The target was a cyclic nucleotide-binding domain-containing protein from Hyphomicrobiales.

Target sequence: MALDDDILLLRKIATFRVLGPDALRVLAISSEKVHLRAGDVLFEEGEPADSAYIVIAGAVRMRRAIDKTLDEPTVVEEGALIGESALIVETHRPASAIAIQPCTLFKISRGVFMRMLESDVEAARSLRDMITRRLNAALDDLDTVLPRFEQKA

Starting binder sequence: MTEEEVRELLIEIQKEFRKKYGLSDPSEEEIKEHVDNALKGAKKLPFFENEEEKYIFGLALIILDFEEFLRLR

All structures and changes in binding reported here were predicted by computation, not measured.

## Variant 1: D25Q+L45M

The predicted effect of D25Q+L45M on binding was positive, and the variant became the parent sequence. In a binder loop, Leu45 had rested against target Met114 and Leu117, whereas the longer, more flexible methionine lay against Leu117 and Ala124. Neighbouring binder Pro46 also reached Ala124. Loop position 25 made no lasting contact as either residue, so a better hydrophobic fit at 45 was the likelier cause, although it was not tested alone.

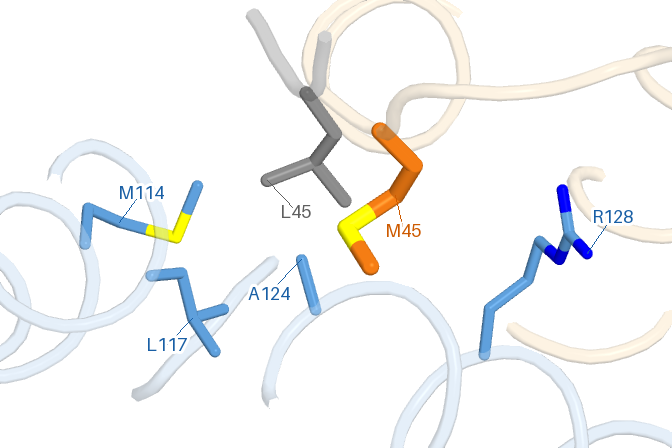
L45M, with the old side chain in gray, the new one in orange, and target Met114, Leu117, Ala124 and Arg128 in blue. In every panel, a dashed line is a polar contact in that particular model; some don't hold up in repeat predictions, and the text doesn't count them.

## Variant 2: L64M+D65V+R73N

L64M+D65V+R73N produced tighter predicted binding and was carried forward. In binder helix 3, Met64 kept the leucine's contacts with target Glu84 and Ser85 but not Leu135. Val65 gave up the aspartate's hydrogen bonds to target Ser85 and Thr91 and only grazed them. At the binder's C-terminus, Asn73 hydrogen-bonded to target Arg64, which Arg73 had hardly reached. Removing a positive charge near that arginine may have helped, but the three contributions could not be separated.

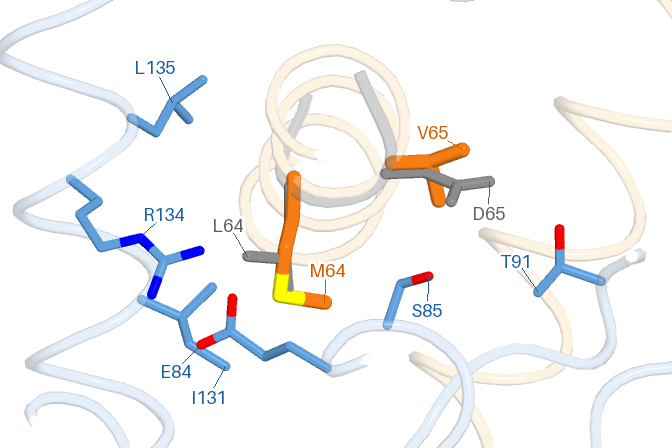
L64M and D65V beside target Glu84, Ser85, Thr91, Ile131, Arg134 and Leu135.

## Variant 3: F17W+F47M+Y55F

F17W+F47M+Y55F appeared detrimental to predicted binding and was discarded. In binder helix 1, Trp17 met target Leu142 just as the phenylalanine had. Loop residue Met47 kept contact with target Val121 and a backbone hydrogen bond to Arg128, but lost Ala124. In helix 3, Phe55 lacked the tyrosine's contact with target Phe149. The extra bulk at 17 brought no evident return, and the lost packing may have accounted for the decline.

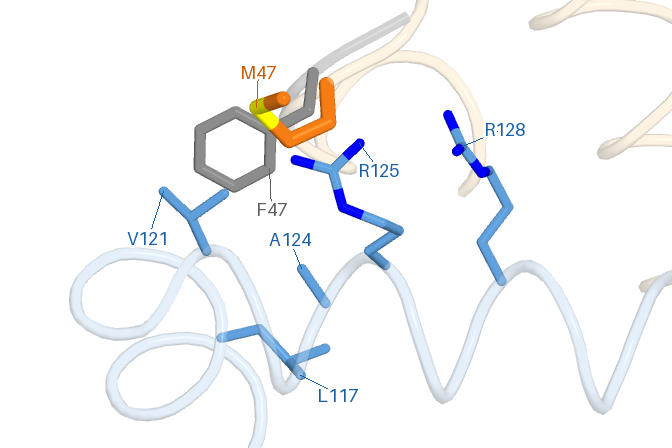
F47M among target Leu117, Val121, Ala124, Arg125 and Arg128.

## Variant 4: P46A

In the P46A variant, the modelled association with the target was weaker than in the parent sequence, which was retained. Binder Pro46 had sat against target Ala124, whereas alanine made no stable contact, and adjacent binder Phe47 shifted from target Val121 to Arg128. The proline ring probably both supplied a nonpolar surface and held the loop in shape.

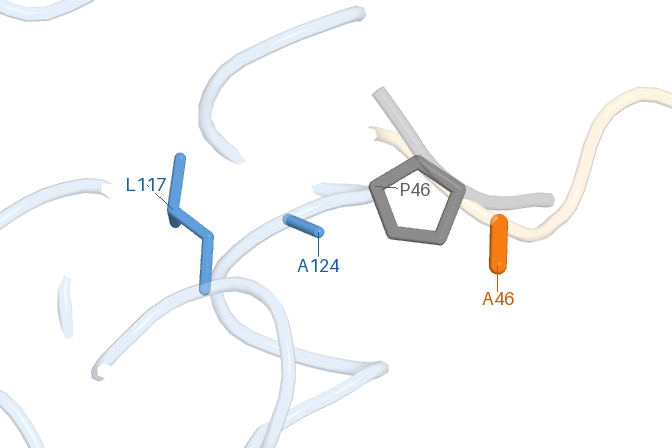
P46A near target Leu117 and Ala124.

## Variant 5: M64K

The predicted effect of M64K on binding was strongly negative, and it was not kept. Binder Met64 had packed against target Glu84 and Ser85, but the lysine variant could not be placed reliably on the target. Although Glu84 offered an opposite charge, target Ile131 and Arg134 also lay nearby. Leucine and methionine were both accommodated, suggesting that this site suited a nonpolar side chain and penalised a positive charge.

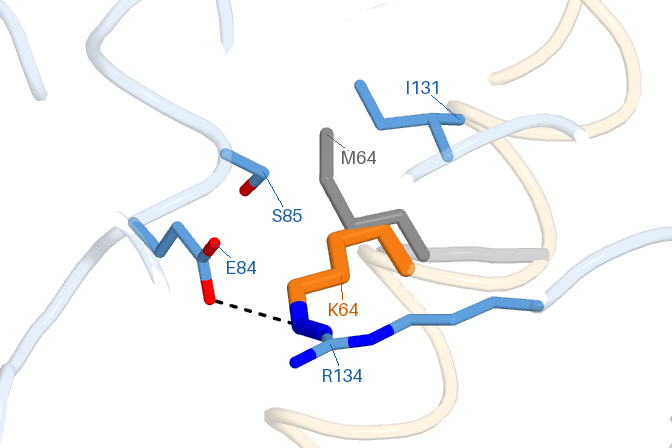
M64K with target Glu84, Ser85, Ile131 and Arg134.

## Variant 6: I56V+E68K

I56V+E68K produced much weaker predicted binding and was rejected. No dependable complex was obtained, so only the old contacts could be read. In binder helix 3, Ile56 had touched target Phe149, and Glu68 had hydrogen-bonded to the backbone of target Glu84 and Ser85 and to the Ser85 side chain. Lysine cannot accept hydrogen bonds as a carboxylate does, which plausibly outweighed any relief of repulsion from Glu84. The shorter valine may also have contributed.

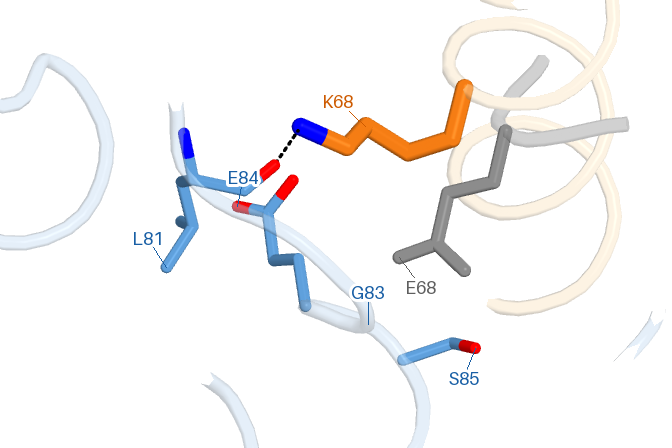
E68K beside target Leu81, Gly83, Glu84 and Ser85.

## Variant 7: M1L+L10V

M1L+L10V appeared unfavourable for predicted binding, and the parent sequence stood. Binder Met1 had only brushed the target around Arg148, and Leu1 made no persistent contact. In helix 1, Leu10 had reached target Phe149, but the shorter valine did not. Binder Tyr55 and Ile56 lost Phe149 too, suggesting that the hydrophobic cluster around this ring had loosened.

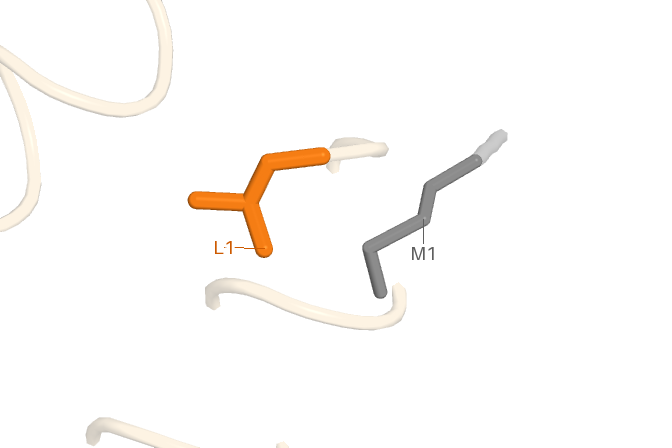
M1L, with the old binder laid onto the new pose and no target residue close enough to be drawn.

## Variant 8: E52D+Y55F+A60I

In the E52D+Y55F+A60I variant, predicted binding was far weaker than in the parent sequence, and none of these helix 3 mutations was kept. Asp52 lost the glutamate's marginal contact with target Phe149 and Glu150, and Phe55 again failed to reach Phe149. Ile60 pressed against target Ile131 and Leu135, which alanine had only skimmed, while binder Met45 and Pro46 lost target Leu117 and Ala124, respectively. The branched side chain may have wedged the surfaces apart, although its effect was not isolated.

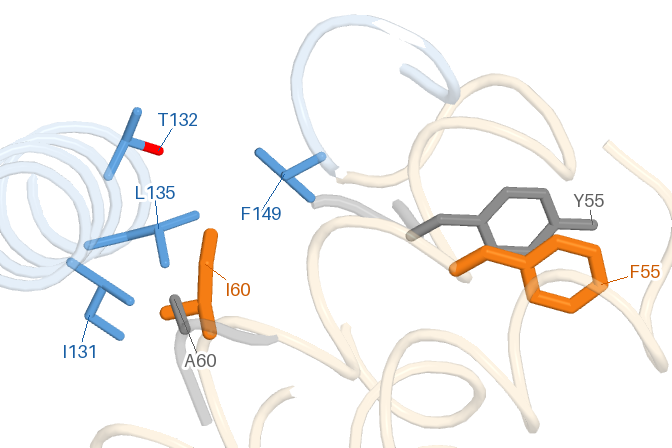
A60I and Y55F with target Ile131, Thr132, Leu135 and Phe149.

## Variant 9: S24D+E68D

The computed effect of S24D+E68D on binding was positive, making this the new parent sequence. Binder loop position 24 had no steady contact before or after. Asp68 preserved the glutamate's hydrogen bonds to target Glu84 and Ser85, despite remaining near the negative charge of Glu84. Binder Met64 gained packing with target Ile131, and Val65 with Ser85 and Val89. The shorter carboxylate may have drawn helix 3 closer, though a contribution from Asp24 could not be excluded.

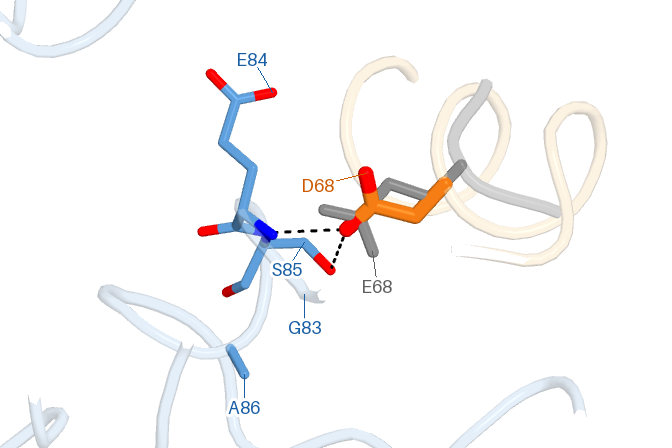
E68D next to target Gly83, Glu84, Ser85 and Ala86.

## Variant 10: Y21H+E53D

Y21H+E53D produced weaker predicted binding and was dropped. Position 21 in binder helix 1 stayed at the fringe of target Asp141 with either ring. In helix 3, Glu53 had formed a salt bridge with target Arg128, whereas Asp53 made no lasting contact. Aspartate kept the charge but apparently lacked the reach, the more evident explanation for the decline.

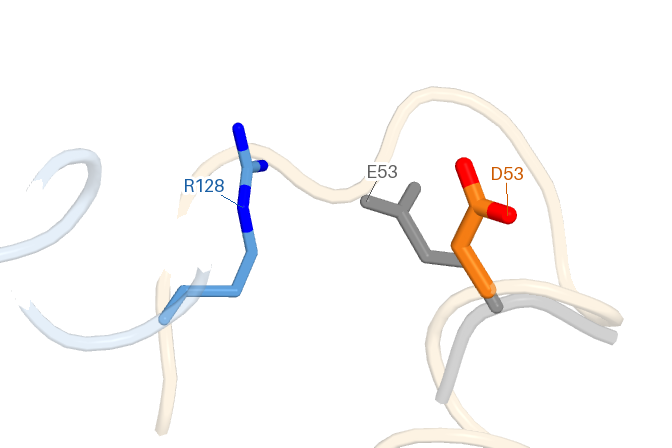
E53D and target Arg128.

## Variant 11: K40T+K44P

K40T+K44P appeared severely detrimental to predicted binding and was not adopted. Both lysines, in binder helix 2, had formed salt bridges with target Glu90, and the variant gave no trustworthy binding arrangement. Besides the loss of both charges, proline, which lacks a backbone amide hydrogen, may have distorted the helix end leading into the Met45 loop.

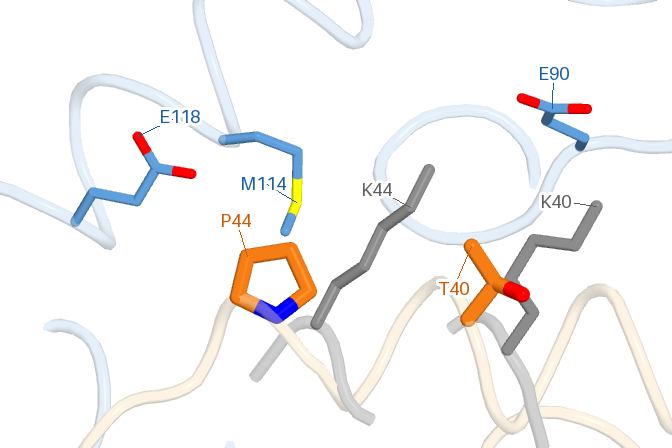
K44P and K40T with target Glu90, Met114 and Glu118.

## Variant 12: F47G

In the F47G variant, the modelled association was stronger than in the parent sequence, which it replaced. Binder Phe47 had lain against target Val121 and Ala124. Glycine gave up that packing but kept the backbone hydrogen bond to target Arg128, and binder Pro46 gained a backbone hydrogen bond to the same arginine. Glycine's small size and conformational freedom probably let the loop settle around Arg128, which methionine would not have allowed as readily.

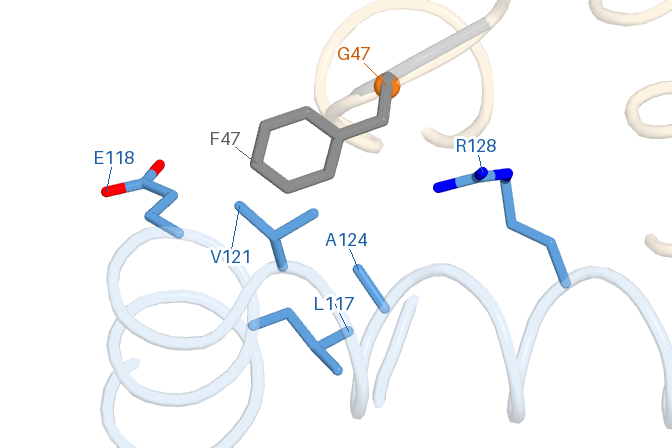
F47G among target Leu117, Glu118, Val121, Ala124 and Arg128.

## Variant 13: A60G+L72F

The predicted effect of A60G+L72F on binding was negative, and the pair was discarded. Binder Ala60 had by now packed against target Ile131 and Leu135, which glycine scarcely touched. In the binder's C-terminal loop, Phe72 exchanged the leucine's contact with target Arg64 for Met62, Pro94 and Ala95. Any benefit from that nonpolar patch may have been outweighed by the missing methyl group and by glycine's tendency to destabilise helices.

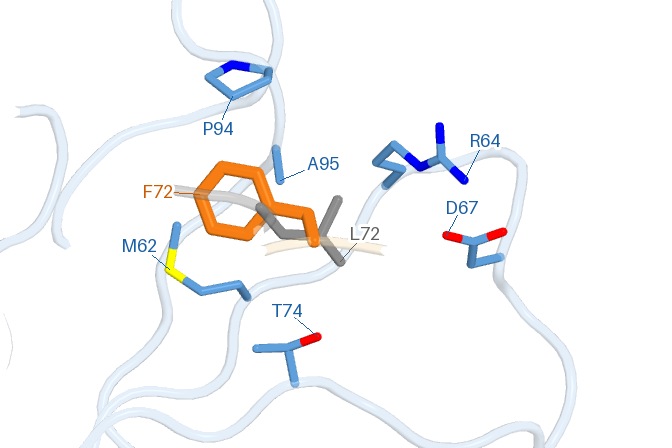
L72F with target Met62, Arg64, Asp67, Thr74, Pro94 and Ala95.

## Variant 14: E16Q+A60G+D68H

E16Q+A60G+D68H produced weaker computed binding and was set aside. In binder helix 1, Gln16 formed a hydrogen bond with target Thr144, which the glutamate had only grazed. Gly60 again withdrew from target Ile131 and Leu135, and His68 lost the aspartate's hydrogen bonds to target Glu84 and Ser85. Either loss in helix 3 could have explained the result.

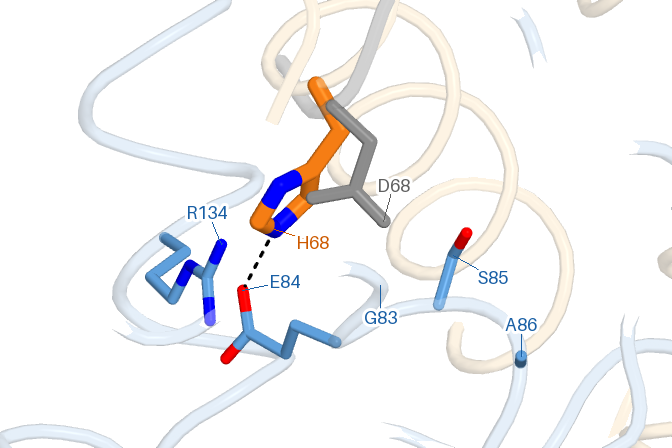
D68H beside target Gly83, Glu84, Ser85, Ala86 and Arg134.

## Variant 15: E16Q+K44A

E16Q+K44A appeared inconsequential for predicted binding, so the parent sequence was retained. Binder Gln16 again hydrogen-bonded to target Thr144 and also leaned on Val145. Ala44 gave up the lysine's salt bridge with target Glu90 and lightly touched Met114. Either the changes offset each other or neither mattered much, perhaps because binder Lys40 remained to pair with Glu90.

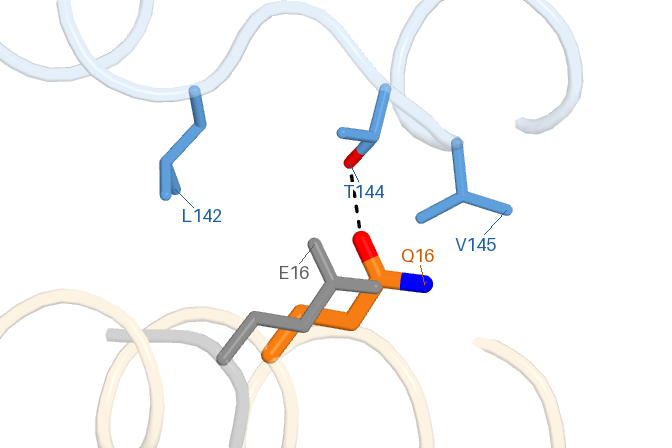
E16Q near target Leu142, Thr144 and Val145.

## Variant 16: L9D+L72M

In the L9D+L72M variant, binding was predicted to be about as strong as in the parent sequence, and the mutations were not kept. In binder helix 1, Asp9 preserved the leucine's contacts with target Arg148 and Phe149 and added a salt bridge to Arg148. Met72 left target Arg64 and only skimmed the patch around Met62 and Pro94. The new charge pair gave no net benefit, possibly because packing was lost elsewhere.

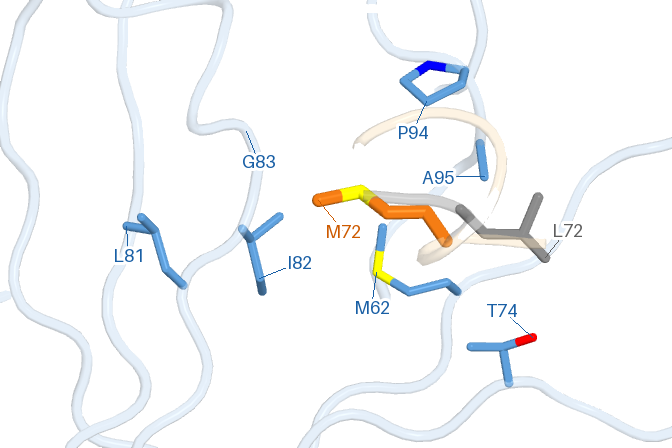
L72M with target Met62, Thr74, Leu81, Ile82, Gly83, Pro94 and Ala95.

## Overall design and target preferences

The best design was variant 12, carrying S24D+D25Q+L45M+F47G+L64M+D65V+E68D+R73N. It was predicted to bind far better than the starting binder, with a confidently modelled interface.

Final binder sequence: MTEEEVRELLIEIQKEFRKKYGLDQPSEEEIKEHVDNALKGAKKMPGFENEEEKYIFGLALIIMVFEDFLRLN

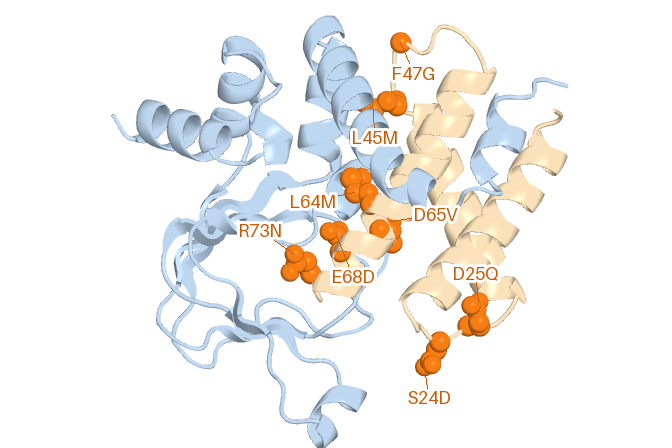
The final complex, with the target in pale blue, the binder in pale orange and the side chains that differ from the start as orange spheres.

The predictions favoured a nonpolar core on binder helix 3: methionine at 64 against target Glu84, Ser85 and Ile131, valine at 65 against Val89, and alanine at 60 against Ile131 and Leu135. Binder Leu10, Tyr55 and Ile56 gathered around target Phe149, and Met45 and Pro46 covered Leu117 and Ala124.

The favoured polar features were a carboxylate at binder position 68, preferably aspartate, for the target Glu84–Ser85 backbone, and glutamate at 53 for target Arg128. Glycine at 47 appeared to help the loop backbone engage that same arginine. Binder Lys40 paired with target Glu90, while Lys44 seemed replaceable by alanine.

The predictions disfavoured lysine at 64 and alanine at 46. On evidence from combined mutations only, they also argued against lysine or histidine at 68, glycine or isoleucine at 60, proline at 44, phenylalanine at 55, and shorter side chains at 10 and 53.